Design review of a nanobody against a YfcL family protein

The starting design was a nanobody (VHH) that sat against a mostly helical face of a YfcL family protein, engaging it with all three complementarity-determining regions (CDRs) and part of the framework.

Target sequence: MLSEYESYLLDKIDSRVEHATDDELFAGGYLQGHITLAIAELEQENNMQLEALRARVEESIKKAIKAGELSPPDQVLVLSTWNDLVNSIN

Starting design: QVQLQESGGGLVQPGGSLRLSCAASGFTGPDFEESWVRQAPGEGREWVSVIYNKSSLKYYVDSVKGRFTIARDNVKNTLYLLMDSLKSDDTAVYYCAKRVQLGPFEFYFYWGQGTQVTVSS

Every structure and every effect on binding described here was computed, not measured. Residues are numbered sequentially along each chain, not by an antibody scheme.

On one side, the binder's Phe105 and Phe107 lay against a nonpolar patch formed by target Ile13, Val17, Leu25, Phe26 and Gly29. On the other, the binder's Trp47, Val50, Tyr52 and Tyr59 gathered around the target stretch from Leu70 to Pro73. The target's acidic Asp22, Asp23 and Asp74 completed the site, faced by binder residues including Phe32, Glu33 and Arg99. Each trial made one substitution in the parent, meaning the best design up to that point.

Trial 1. G103S added a small polar side chain at CDR3 Gly103, which had no lasting contact with the target. The variant came out level with the parent in the prediction and was not kept. Ser103 did not engage the target either, and the gains and losses among other contacts brought no net benefit.

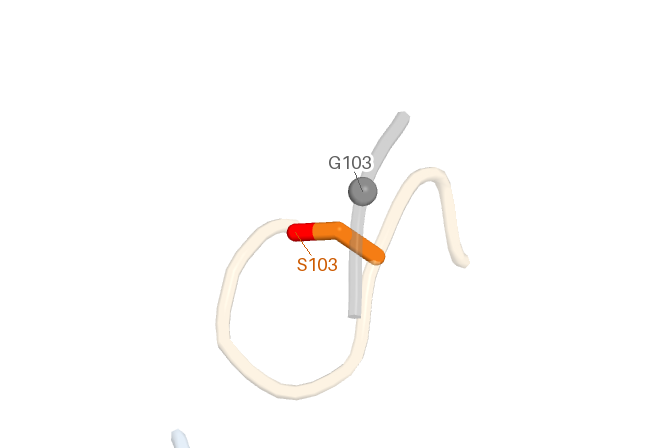
Close-up of G103S, with the old side chain gray and the new one orange; target residues, blue in these views, are too distant to appear here. Dashes in these pictures mark polar contacts in a single prediction; only those that persist from model to model count as bonds in the text.

Trial 2. S56G removed the side chain of Ser56, a CDR2 residue with no regular partner on the target. Predicted binding was essentially unchanged, and the parent stayed. Gly56 likewise remained out of contact.

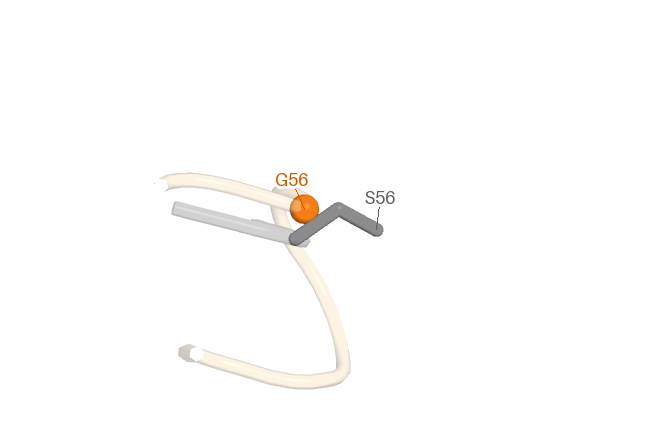
Close-up of S56G, with no target residue near enough to draw.

Trial 3. E33K reversed the charge of CDR1 Glu33, which hydrogen-bonded to target Ser71 and lay near the similarly charged target Asp74. The variant was predicted to bind more weakly and was dropped. It could not be placed reliably on the target. Although lysine might seem a natural partner for aspartate, its length or its charge near the binder's Arg99 may have been a poor fit.

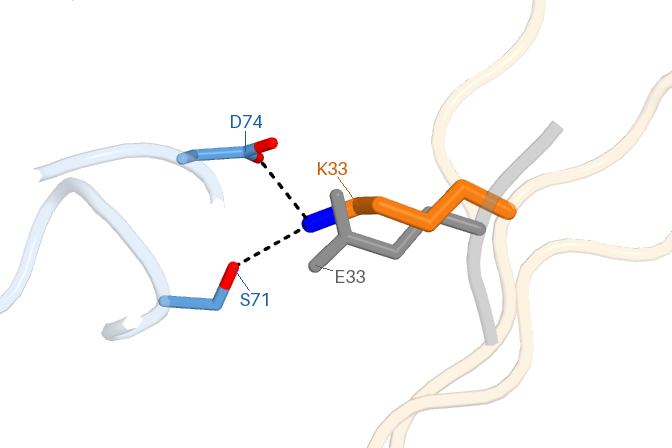
E33K beside target Ser71 and Asp74.

Trial 4. F105K put lysine in place of CDR3 Phe105, whose ring rested on target Ile13, Val17 and Gly29. The prediction was about even, so phenylalanine stayed. Lys105 formed a salt bridge with target Asp14 and leaned on target Gln32, suggesting that polar partners at the rim of the patch could compensate for the lost nonpolar contact.

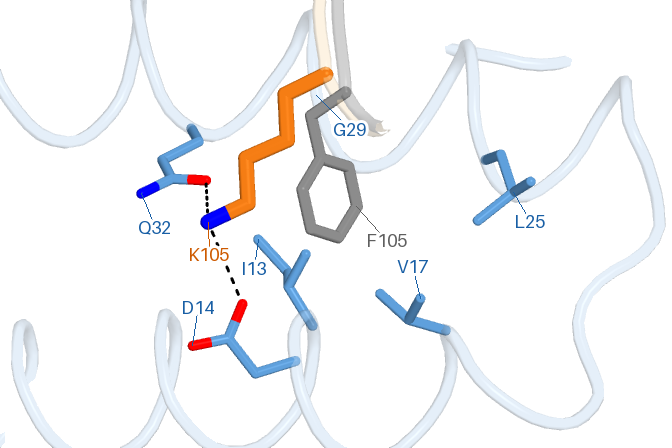
F105K with target Ile13, Asp14, Val17, Leu25, Gly29 and Gln32.

Trial 5. R99F replaced CDR3 Arg99, which formed salt bridges with target Asp23 and Asp74 and lay against target Phe26. The substitution was predicted to destabilize the complex and was discarded. No dependable binding arrangement emerged. A neutral ring cannot pair with carboxylates, so the loss of charge complementarity was the likely cause.

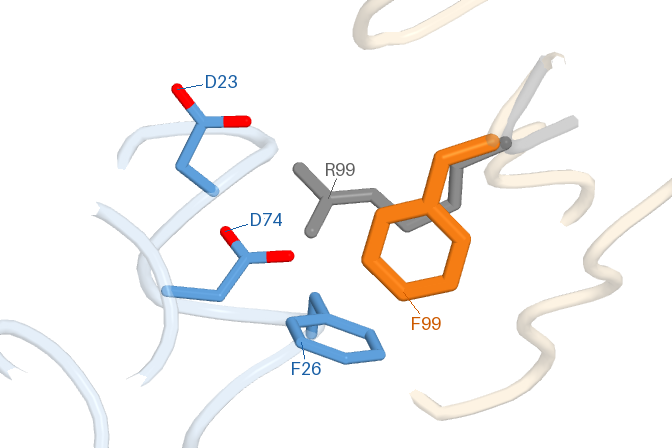
R99F laid onto the parent's pose, with target Asp23, Phe26 and Asp74.

Trial 6. Q101L introduced leucine at CDR3 Gln101, which only grazed target Asp22. The variant was expected to be neither a stronger nor a weaker binder and was not adopted. Leu101 settled against target Asp22 and Leu25, and binder Phe105 also reached that leucine. Binder Tyr52 lost its hydrogen bond to the backbone of target Asp74, perhaps offsetting the added packing.

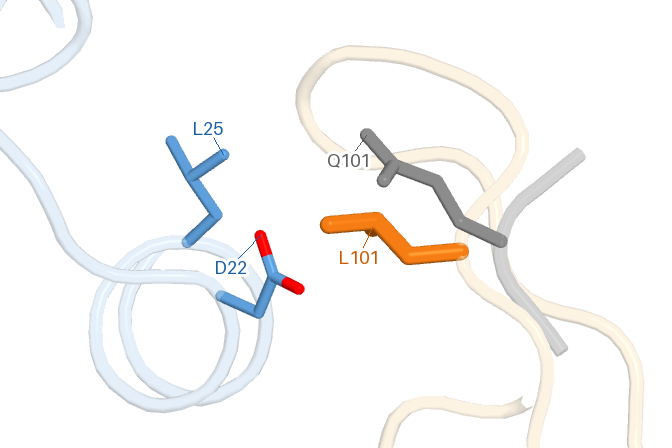
Q101L next to target Asp22 and Leu25.

Trial 7. F107L exchanged CDR3 Phe107, which contacted target Leu25 and Phe26, for a smaller aliphatic residue. This variant came out behind in the prediction, and the parent stood. Its position on the target was uncertain. Hydrophobicity alone was apparently insufficient here, possibly because a broad, flat ring covered the patch better.

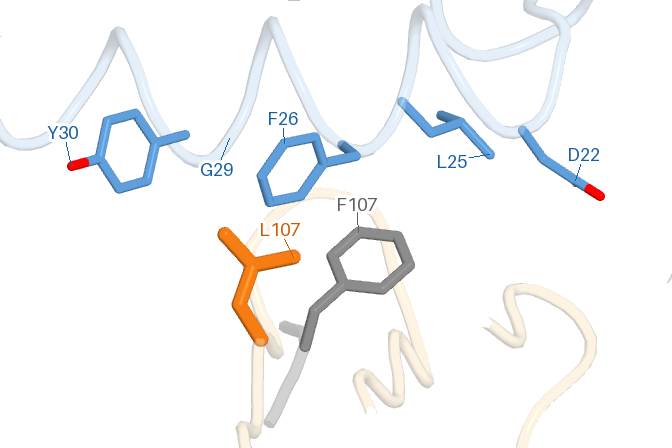
F107L among target Asp22, Leu25, Phe26, Gly29 and Tyr30.

Trial 8. E33A trimmed away the Glu33 carboxylate that bonded to target Ser71 and sat near target Asp74. Predicted binding held steady, and the substitution was not retained. Ala33 had no persistent contact. Binder Trp47 and Tyr52 gained hydrogen bonds to the target's Gly68 backbone and Ser71, respectively, while some other contacts lapsed. Relief of charge repulsion may have balanced what was lost.

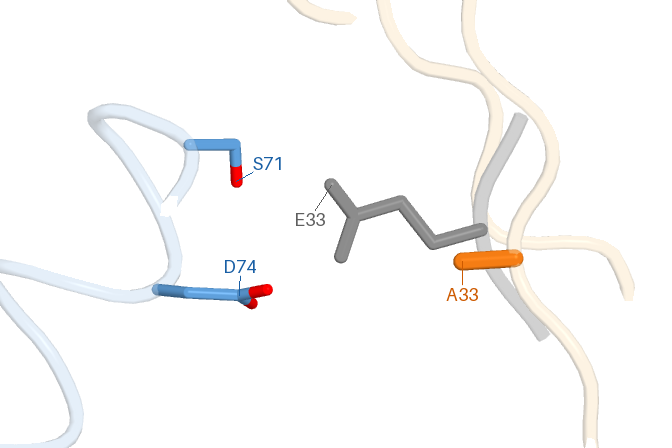
E33A with target Ser71 and Asp74.

Trial 9. E33Q swapped the same glutamate, beside target Ser71 and Asp74, for its neutral amide counterpart. The prediction did not separate it from the parent, which remained. Gln33 hydrogen-bonded to both target residues, but binder Val50 left target Pro73 and binder Tyr52 lost its bond to the target Asp74 backbone. Better local chemistry seemed to be cancelled by losses nearby.

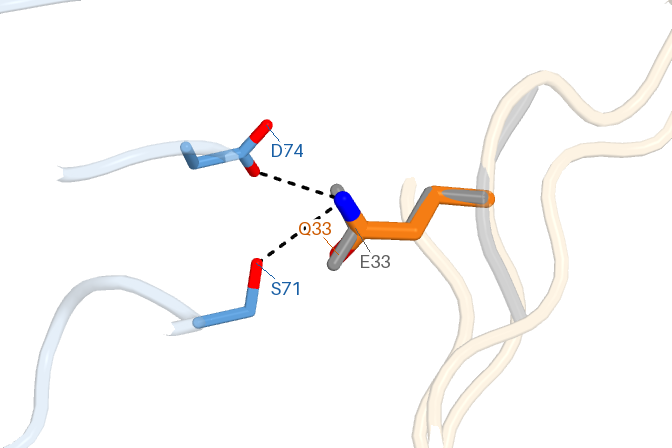
E33Q alongside target Ser71 and Asp74.

Trial 10. D31T placed threonine at CDR1 Asp31, which made no consistent contact with the target. The variant was predicted to bind more tightly and became the parent. Thr31 was also out of contact, but the interface adjusted. Binder Phe32 reached target Asp23, Trp47 hydrogen-bonded to the backbone of target Leu70, and Tyr52 took over from Glu33 as the partner of target Ser71. Binder Val50 and Tyr52 let go of target Pro73 and Asp23, respectively. Removing a negative charge near an acidic site may have helped, as may a change in loop shape.

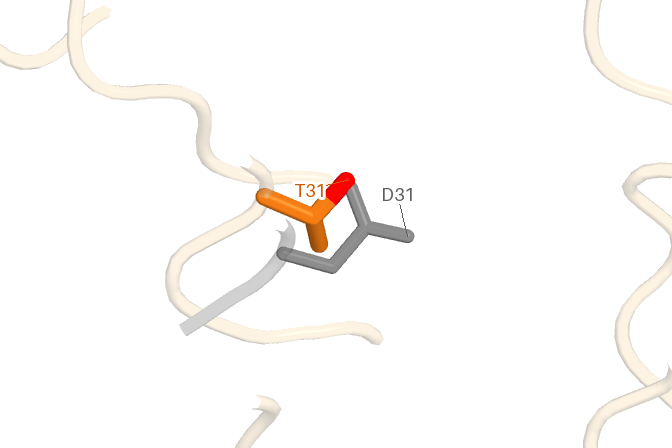
Close-up of D31T, with no target residue within drawing range.

Trial 11. K54I substituted a branched nonpolar residue for CDR2 Lys54, which lay against target Asp22. It came out far behind in the prediction and was rejected. Ile54 still touched that aspartate and made a backbone hydrogen bond to it, but the nanobody shifted and the contacts gained with D31T disappeared. A positive charge beside this acidic region probably helped hold the parent's orientation.

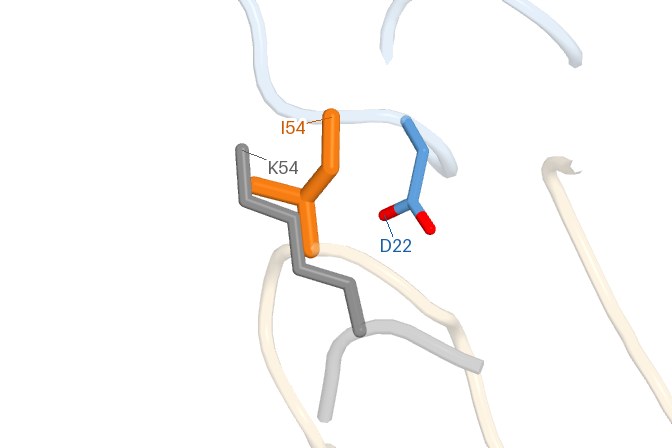
K54I beside target Asp22.

Trial 12. F32L changed CDR1 Phe32, whose ring spanned target Asp22, Asp23 and Phe26, to leucine. The result was expected to be a much weaker binder, so Phe32 stayed. The modelling gave no trustworthy placement from which to read new contacts. Leucine presumably lacked the reach and flat surface needed to cover those residues together.

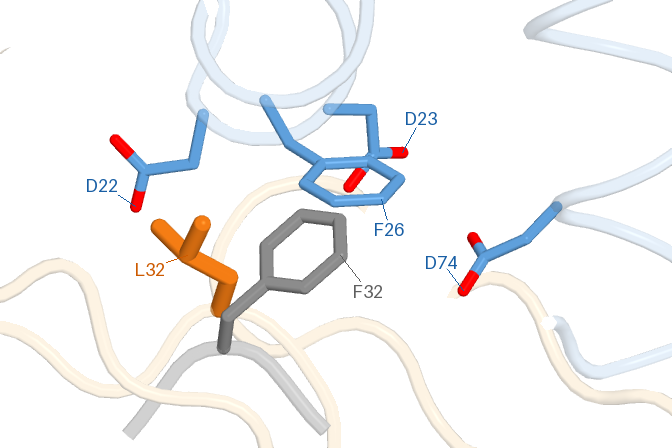
F32L with target Asp22, Asp23, Phe26 and Asp74.

Trial 13. Y52H put a smaller, more polar ring at CDR2 Tyr52, which hydrogen-bonded to target Ser71 and Asp74 and pressed against target Pro73 and Asp74. The substitution was predicted to destabilize the complex severely and was not kept. His52 only brushed target Asp23 and Asp74, and binder Phe32 lost its hold on target Asp23 and Phe26. Histidine was probably too small or too polar to maintain the packing.

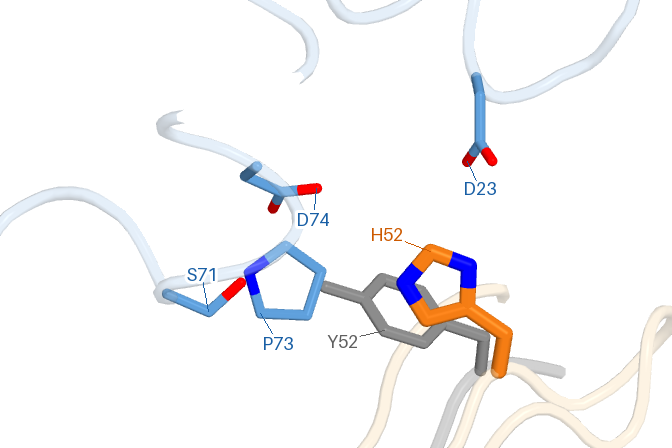
Y52H among target Asp23, Ser71, Pro73 and Asp74.

Trial 14. F107Y added a hydroxyl to Phe107, the ring resting on target Leu25 and Phe26. The variant was predicted to bind more weakly, leaving the parent in place. Tyr107 kept target Phe26 but traded Leu25 for Tyr30. Despite some new contacts elsewhere, binder Phe32 came away from target Asp23 and Phe26. Accommodating the polar group may have displaced the ring and disturbed its neighbours.

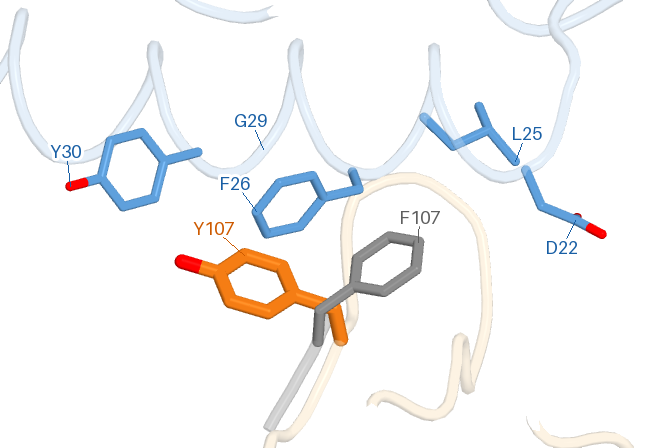
F107Y with target Asp22, Leu25, Phe26, Gly29 and Tyr30.

Trial 15. S56G was applied to the parent carrying D31T, in which Ser56 still had no stable target contact. It came out ahead in the prediction and was carried forward. Gly56 gained no partner, so the contacts did not explain the result. Glycine may have eased a CDR2 turn, though its neutral showing in trial 2 suggested that any benefit depended on the background.

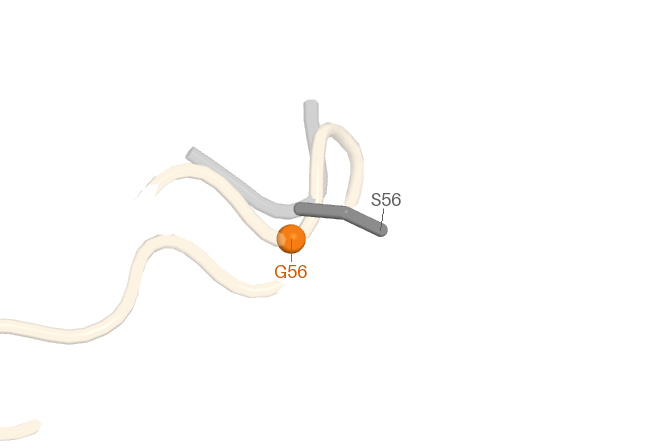
Close-up of S56G, with no target residue close enough to show.

Trial 16. F109M replaced CDR3 Phe109, which had no sustained contact with the target, with flexible methionine. The substitution was predicted to stabilize the complex, and this variant became the parent. Met109 did not engage the target either. An effect on how CDR3 sat against the nanobody was possible, but the contacts offered no explanation.

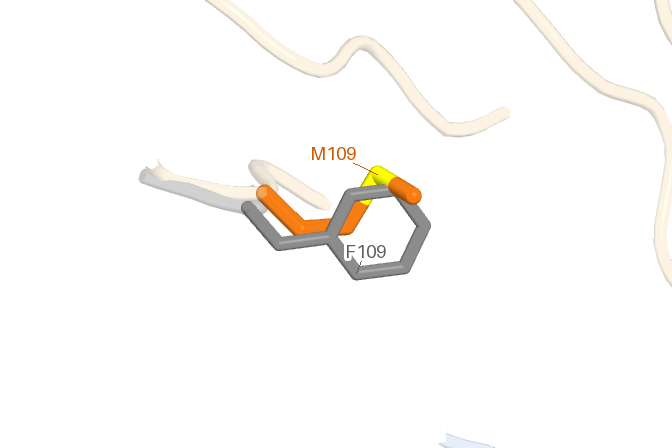
Close-up of F109M, with the target too distant to draw.

Trial 17. Y108F removed the hydroxyl from CDR3 Tyr108, a residue without a regular target partner. The prediction showed no appreciable change, and tyrosine was retained. Phe108 also stayed off the target, consistent with a hydroxyl that contributed little to the interface.

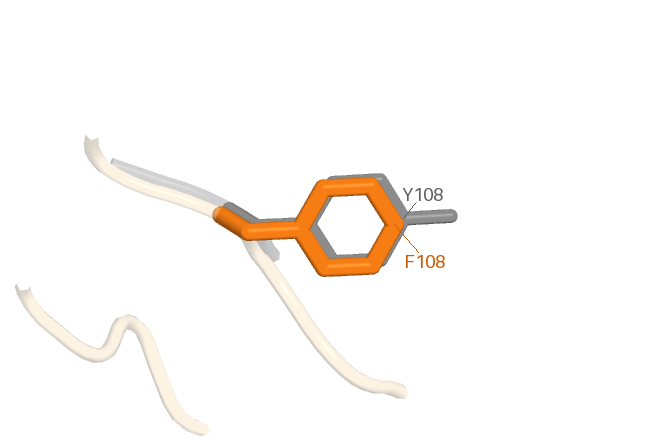
Close-up of Y108F, with no target residue near enough to appear.

Trial 18. Y52F removed the hydroxyl from Tyr52, which hydrogen-bonded to target Ser71 and Asp74 and lay against target Pro73 and Asp74. The variant was predicted to bind about as tightly as the parent, which was kept. Phe52 preserved only the contact with target Pro73. Taken with Y52H, this suggested that a large hydrophobic ring against the proline mattered more than the hydrogen bonds.

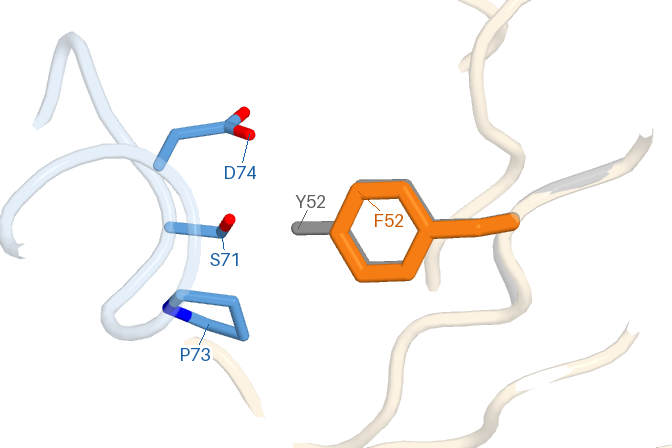
Y52F beside target Ser71, Pro73 and Asp74.

The best design overall was D31T+S56G+F109M. It came out far ahead of the starting design in the prediction, and its interface was modelled with confidence. None of the substituted residues made lasting contact with the target, so their effects were probably indirect.

Final design: QVQLQESGGGLVQPGGSLRLSCAASGFTGPTFEESWVRQAPGEGREWVSVIYNKSGLKYYVDSVKGRFTIARDNVKNTLYLLMDSLKSDDTAVYYCAKRVQLGPFEFYMYWGQGTQVTVSS

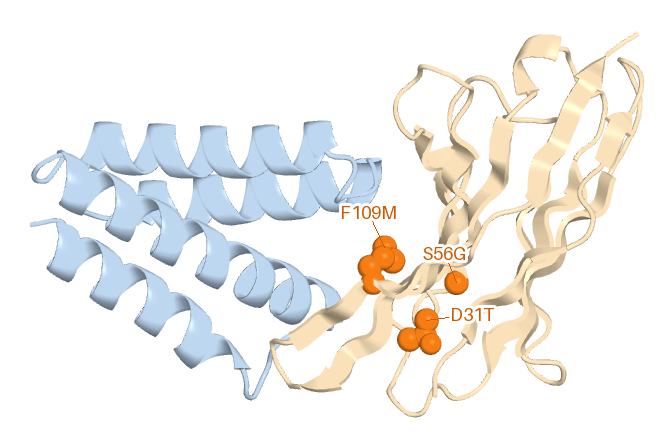
The whole final complex, with the target pale blue, the binder pale orange and the D31T+S56G+F109M positions as orange spheres.

For this target, the predictions favored aromatic packing combined with positive charge facing the aspartates. They preferred phenylalanine at binder position 32, across target Asp22, Asp23 and Phe26, and at position 107, on target Leu25 and Phe26. Position 52 accepted tyrosine or phenylalanine against target Pro73. Binder Lys54 and Arg99 supplied the charge, pairing with target Asp22 and Asp74, respectively, in the final model. Binder Trp47 and Tyr59 covered the target stretch from Leu70 to Pro73, although neither was varied.

There was more latitude at binder position 105, which took phenylalanine or lysine, at 101, which took glutamine or leucine, and at 33, which took glutamate, glutamine or alanine. Outside the direct contacts, the predictions favored Thr31, Gly56 and Met109 together. They argued against leucine at 32 or 107, tyrosine at 107, histidine at 52, and the nonpolar replacements tried at 54 and 99. They also disfavored lysine at 33, so even on this acidic site, positive charge was best kept at positions where the model gave it a partner.